Target, an Mce-associated membrane protein from Actinomycetes (possibly a single domain): MAVPACGSGTTSNPPSGTVQPTVQAPTSVASTTALSVVDRAKQDALASYRGMWQDFVSAGTTSDWQSPKLGEHATGIALTNLTHGLRTDSDSGLVTKGQPILNPTVSSVDPSDNPSKIVVSDCGDSSQWLKYRADNGQLADTPGGRRLINAIVERQVDGVWRVSDFGVHDLGTC

Starting minibinder, 74 residues: MEPKVSDLEVEKQGDDTFVLFKYRNKDGKEYSGFLRIREPDKTYQLAMSDDPGWPAFINDKEIINLVLEALKKQ

A model of the two together, with the target as the first chain:
Amino acid sequence: MAVPACGSGTTSNPPSGTVQPTVQAPTSVASTTALSVVDRAKQDALASYRGMWQDFVSAGTTSDWQSPKLGEHATGIALTNLTHGLRTDSDSGLVTKGQPILNPTVSSVDPSDNPSKIVVSDCGDSSQWLKYRADNGQLADTPGGRRLINAIVERQVDGVWRVSDFGVHDLGTC
Amino acid sequence: MEPKVSDLEVEKQGDDTFVLFKYRNKDGKEYSGFLRIREPDKTYQLAMSDDPGWPAFINDKEIINLVLEALKKQ
Repeated sequence: MAVPACGSGTTSNPPSGTVQPTVQAPTSVASTTALSVVDRAKQDALASYRGMWQDFVSAGTTSDWQSPKLGEHATGIALTNLTHGLRTDSDSGLVTKGQPILNPTVSSVDPSDNPSKIVVSDCGDSSQWLKYRADNGQLADTPGGRRLINAIVERQVDGVWRVSDFGVHDLGTC
Repeated sequence: MEPKVSDLEVEKQGDDTFVLFKYRNKDGKEYSGFLRIREPDKTYQLAMSDDPGWPAFINDKEIINLVLEALKKQ
């Protein structure tokens, strides 16, 4: 009866006794760890880049240029660009509705094996992201289009990736 | 009527100077904008409230020059 066969529990005589180890992906299996580090950094930088635009879109629904959320994914010059852009909309009585379509890619990493600075290139499409008058809801815009975006995303001292600078170029640059 | 900038607010951040301003065009229509001045290489990035959706930079040398002249006069 208890036969060893039930060693199935044991089963698996895969050395389950070795257990959970692979769960932890020990460094010895980490011949791919360096790629994992770079890929994780790219993933985090792209996520922060998208998060910055989402924060901007959300703040733009009321042109809340003082929203503390704007600093969650942006810092330095990028944060200043966002707040000043929203301030000009607020001063003009404008809000935005909709959101851009983004398709960002990583164009460079530095250092190459454990990045702390990642450059993102994107072709943002604002054709469905329009300005409206806050007081009456009337459309105050014409549909935009595609614009090249370059952004610098940097790992901060707190370990969070934030966009430190970006440029949005003229219509038709992509 | 003559285009004009007014109500300048100046903010320095590192090597950059940001100038928020109001602009009235020849038809009397008013806009808000900001100018980013990168002092080391003298590049200018202008954004105006009539831009579609983005804090996008436009190249309008006449408005840039009006802001720069107003900035000198304080």

The binder's strands lay across a helical stretch of the target, from I77 to S92. A binder loop reached a largely hydrophobic pocket lined by target W53, P100, W129, I149 and V168. All structures and outcomes were computed, with effects judged at the predicted interface, and none was measured.

## Variant 1: R36N

Binder strand residue R36 packed against target I77 and formed a salt bridge with D165. With R36N in place, the binder was predicted to fall far below the starting design. No reliable pose emerged, probably because asparagine lacks the charge and reach to pair with D165.

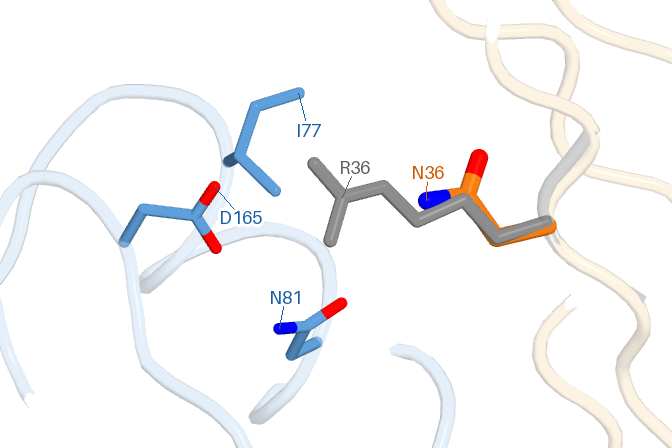
R36N laid onto the earlier pose near target I77, N81 and D165, with the old side chain gray, the new one orange and target residues blue. Throughout, dashed lines are the polar contacts of just the one model drawn; the text goes by what most predictions agree on, which may be fewer bonds.

## Variant 2: E11H and W54M

Binder E11 hydrogen-bonded to target H84, while W54 filled the pocket and hydrogen-bonded to S126. The variant's modelled interaction lost much strength against the starting design. Its placement was uncertain. Methionine may fill the pocket less well than a flat ring, but either change could have been responsible.

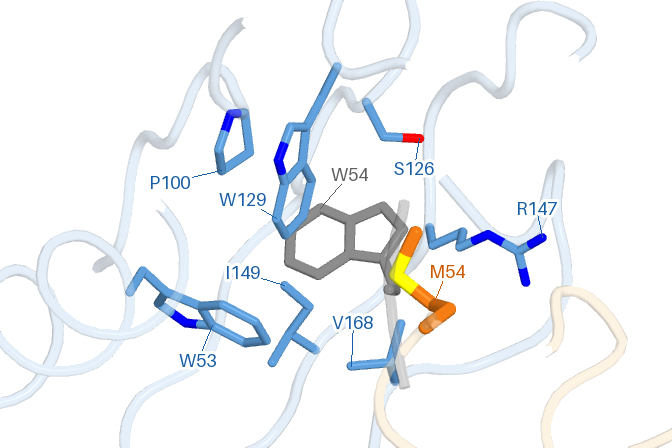
W54M among target W53, P100, W129, I149 and V168.

## Variant 3: F34W and W54F

Binder F34 rested on target H84 and G85, and W54 occupied the pocket. In the prediction, F34W with W54F seemed to help binding, and this variant became the current lead. W34 packed against target H84 and T88. F54 kept most pocket contacts, giving up R147 and the S126 hydrogen bond. A broader ring on the helix or a better pocket fit could explain the gain.

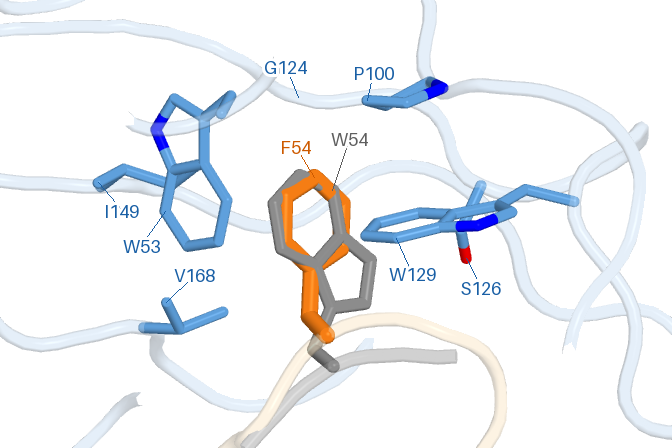
W54F among target W53, P100, W129, I149 and V168.

## Variant 4: E11R and D51N

Binder E11 hydrogen-bonded to target H84, and loop residue D51 made a backbone hydrogen bond with target K131. With both changes, the binder was predicted to underperform the current lead by a wide margin. The complex could not be modelled confidently. Removing two negative charges may have been unfavorable on a surface bearing R87, K131 and R147.

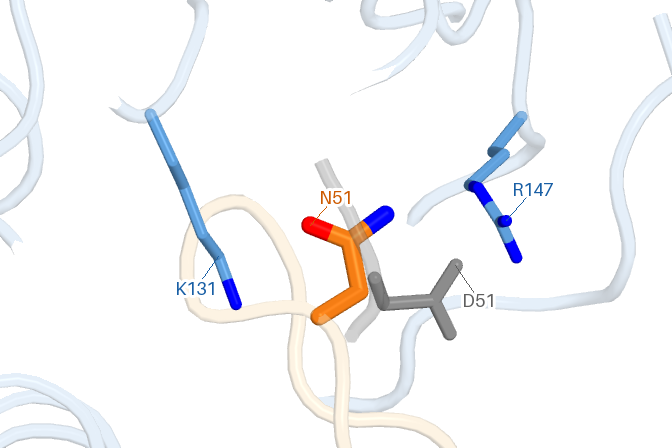
D51N near target K131 and R147.

## Variant 5: Q13T and F54I

Binder Q13 packed on target I77 and hydrogen-bonded to T80 and the G76 backbone, while F54 sat in the pocket. Q13T with F54I left the predicted hold on the target much looser than the current lead's. No dependable pose resulted. Both replacements are shorter and beta-branched, so either might have failed to reach its partners.

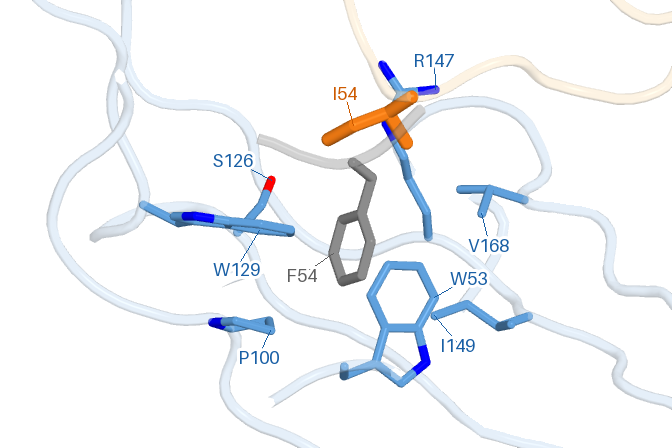
F54I among target W53, P100, W129, I149 and V168.

## Variant 6: Q13N

This change shortened binder Q13, which touched target G76, I77 and T80, by one methylene. On assessment, the binder was predicted to underperform the current lead. N13 kept both hydrogen bonds but no longer packed on I77, suggesting that glutamine's nonpolar stem contributed alongside its amide.

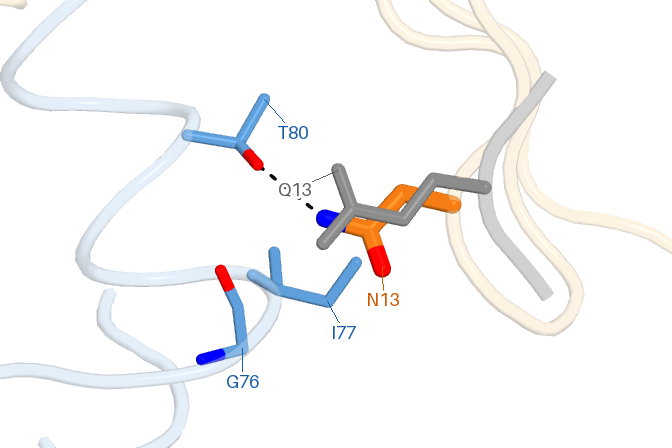
Q13N beside target G76, I77 and T80.

## Variant 7: P55T

Binder loop residue P55 packed against target W53, F56 and F166. The computed interaction of the P55T variant was far weaker than the current lead's. The binder found no convincing placement. Proline probably both suited this aromatic cluster and held the loop in shape next to F54.

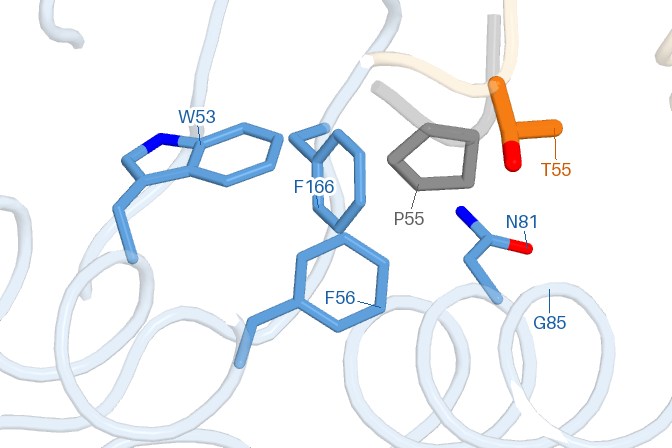
P55T near target W53, F56 and F166.

## Variant 8: D50S and P55K

Binder D50 only grazed target D141, whereas P55 lay against the aromatic cluster. The pair appeared to hurt predicted binding severely, and the pose was unresolved. A flexible, charged lysine would suit the cluster poorly, consistent with P55T, although D50S may also have contributed.

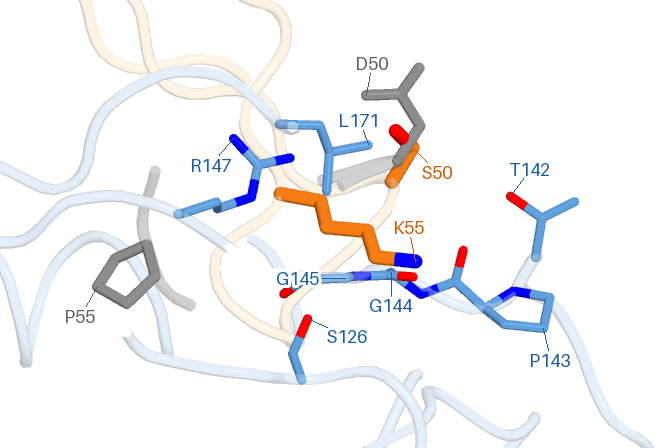
P55K and D50S laid onto the earlier pose near target S126, P143, G144 and R147.

## Variant 9: P52K

Binder P52 packed on G144 in a target loop. With P52K in place, the binder was predicted to perform far below the current lead. No trustworthy pose was obtained. So large an effect from a residue with little contact suggested that proline helped shape the binding loop.

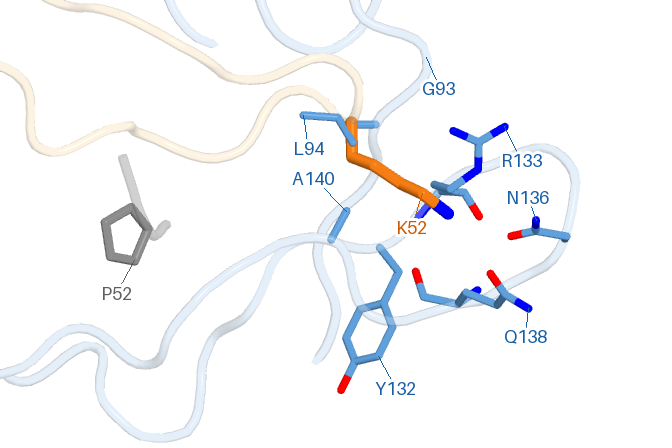
P52K laid onto the earlier pose near target L94, Y132, R133 and Q138.

## Variant 10: S32A and R38Y

Binder S32 packed on target T88, while R38, on the same strand, had no persistent target contact. These changes left the modelled hold much tighter, and the variant became the current lead. A32 still packed on T88, and Y38 made no lasting contact. The contacts did not explain the gain, and neither change could be credited alone.

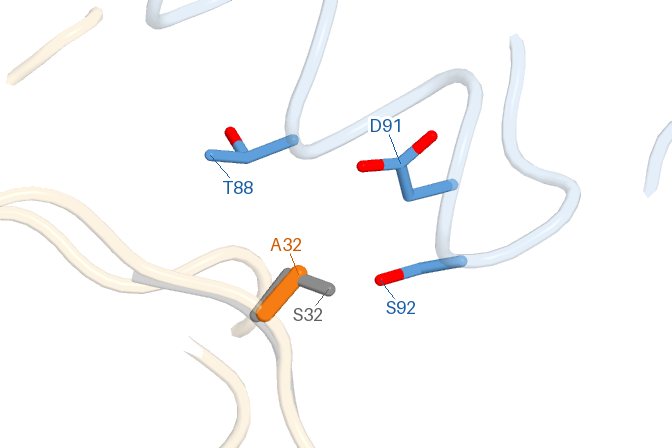
S32A beside target T88, D91 and S92.

## Variant 11: K22R

Binder strand residue K22 lightly touched target D91. When K22R was assessed, predicted binding fell below that of the current lead. R22 only brushed target D91 and S92. Binder P52 gained a backbone hydrogen bond with target S126, but Q13 and D16 lost their packing on target I77, as did W34 on T88. The bulkier side chain may have shifted the sheet against the helix.

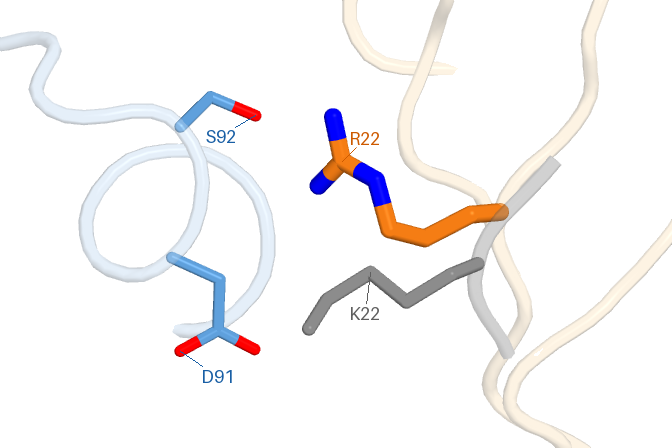
K22R beside target D91 and S92.

## Variant 12: L20S and W34H

Binder L20 packed on target H84, and W34 in the current lead covered N81, H84 and T88. The variant's predicted interaction lost considerable strength, and its position on the target was uncertain. Two smaller, more polar side chains probably left H84 poorly covered, though their effects could not be separated.

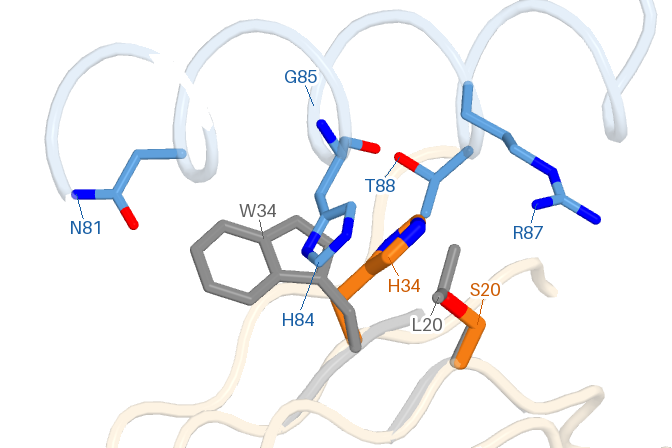
W34H and L20S laid onto the earlier pose near target N81, H84, R87 and T88.

## Variant 13: L20E and A56V

Binder L20 lay on target H84, and loop residue A56 touched target R147 and V168. Together the changes seemed to harm computed binding greatly. E20 packed on H84 and hydrogen-bonded to it but sat near the like-charged target D91, while V56 retained only R147. Binder P52 gained contact with target D141, but Q13 lost its bond to G76 and S49 its packing on T88. Charge repulsion or crowding by valine could have unsettled the interface.

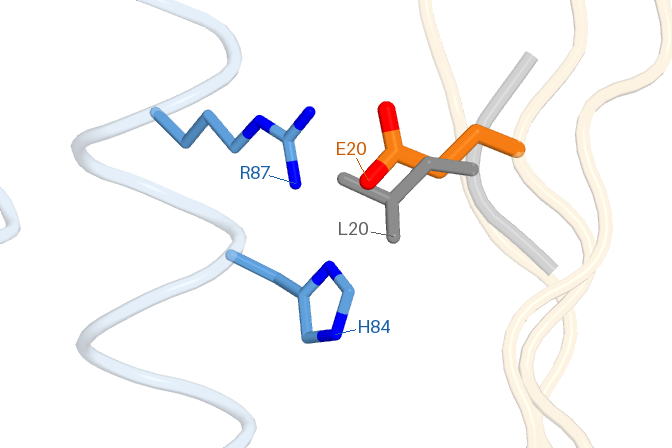
L20E beside target H84 and R87.

## Variant 14: D16Y

Binder strand residue D16 packed against target I77. With D16Y in place, the binder was predicted to outperform the current lead by a wide margin, and it took over that role. Y16 also packed on I77, and binder R36 gained a hydrogen bond to target N81. An aromatic ring likely suited the isoleucine better than a carboxylate did, and may also have relieved repulsion from target D165.

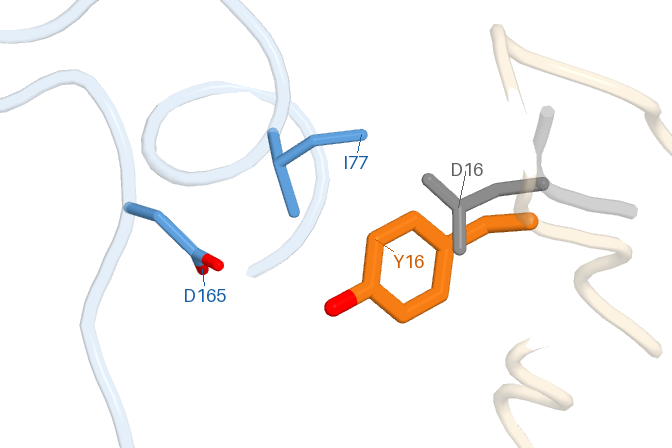
D16Y near target I77 and D165.

## Variant 15: R36K and F54E

Binder R36 engaged target N81 and D165, and F54 filled the pocket. The two changes left the predicted hold far looser than the current lead's. K36 kept the D165 salt bridge but lost N81, and binder Y16 gained a hydrogen bond to D165. E54 hydrogen-bonded to target S126 and paired with R147, but packed only on W129. The new polar contacts apparently could not offset these losses.

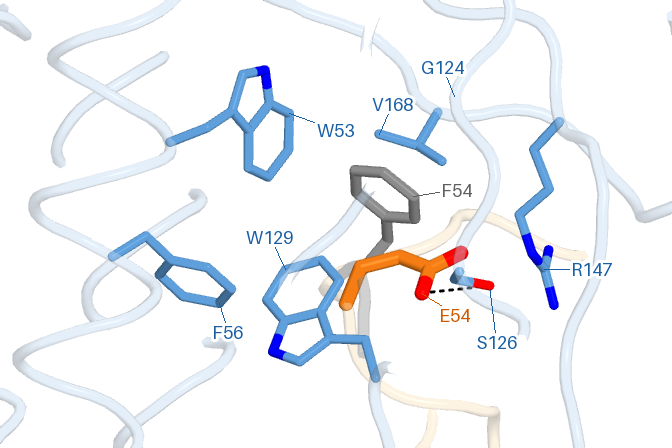
F54E among target W53, S126, W129, R147 and V168.

## Variant 16: L20D

In the current lead, binder L20 packed on target H84 and R87. Assessed by itself, L20D was predicted to weaken binding. D20 packed on H84 and hydrogen-bonded to it but no longer touched R87. Binder E11 lost its bond to H84, and A32 lost a backbone bond to target S92. Aspartate may have competed with E11 while offering less nonpolar surface.

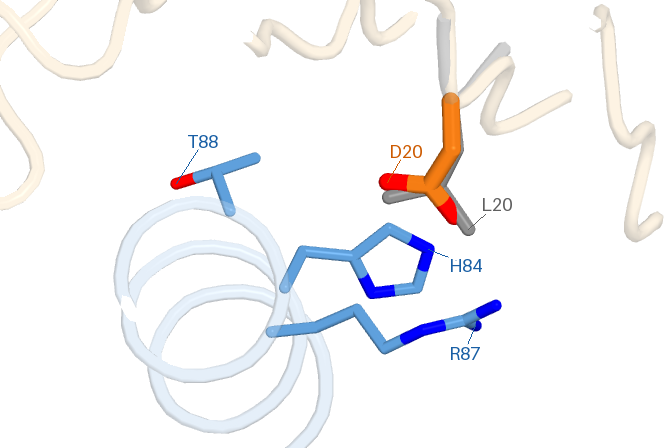
L20D beside target H84, R87 and T88.

## Variant 17: F54Q

Binder F54 contacted target W53, P100, G124, S126, W129, I149 and V168. The modelled interaction of the F54Q variant was much weaker than the current lead's. Q54 packed only on W129. As the sole change, it pointed to the ring's filling of the pocket as a major contribution.

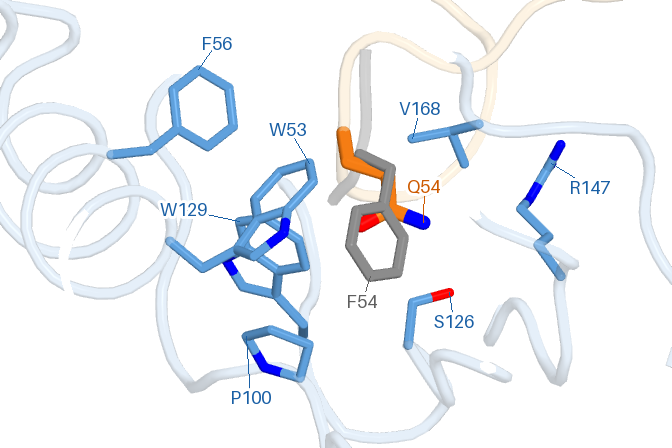
F54Q among target W53, P100, W129 and V168.

## Final design

Variant 14 was the best overall, carrying D16Y, S32A, F34W, R38Y and W54F. It had a confidently modelled interface and was predicted to bind far better than the starting design.

Final sequence: MEPKVSDLEVEKQGDYTFVLFKYRNKDGKEYAGWLRIYEPDKTYQLAMSDDPGFPAFINDKEIINLVLEALKKQ

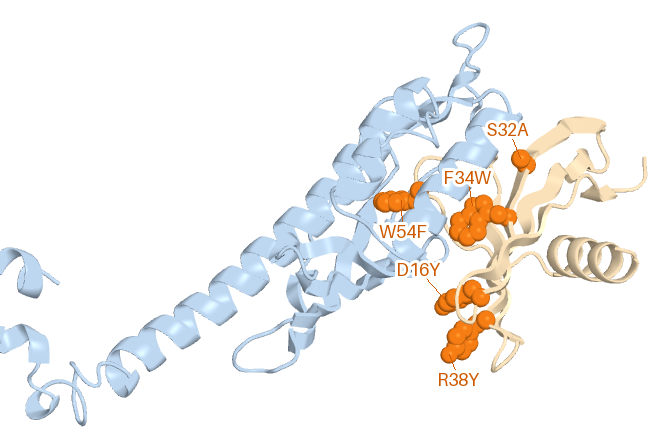
The final complex, with the target pale blue, the binder pale orange and side chains that differ from the start as orange spheres.

## What the predictions favor

In the binder loop, the predictions favored an aromatic ring at position 54 for the target's pocket, flanked by prolines at 52 and 55. The backbone of binder F57 paired with target V168 in both the starting and final designs.

Along the target helix, they favored binder Y16 and the full length of Q13 against I77, nonpolar L20 on H84, and R36 reaching N81 and D165. Binder E9 and E11 supplied polar contacts to target R87 and H84, and F18 packed between I77 and H84. W34, A32 and Y38 were compatible with strong predicted binding, but each arrived with another change.

The predictions argued against polar residues at binder position 54, acids at 20, arginine at 22, asparagine at 13 or 36, and replacing either loop proline. New polar contacts did not compensate where nonpolar packing was lost.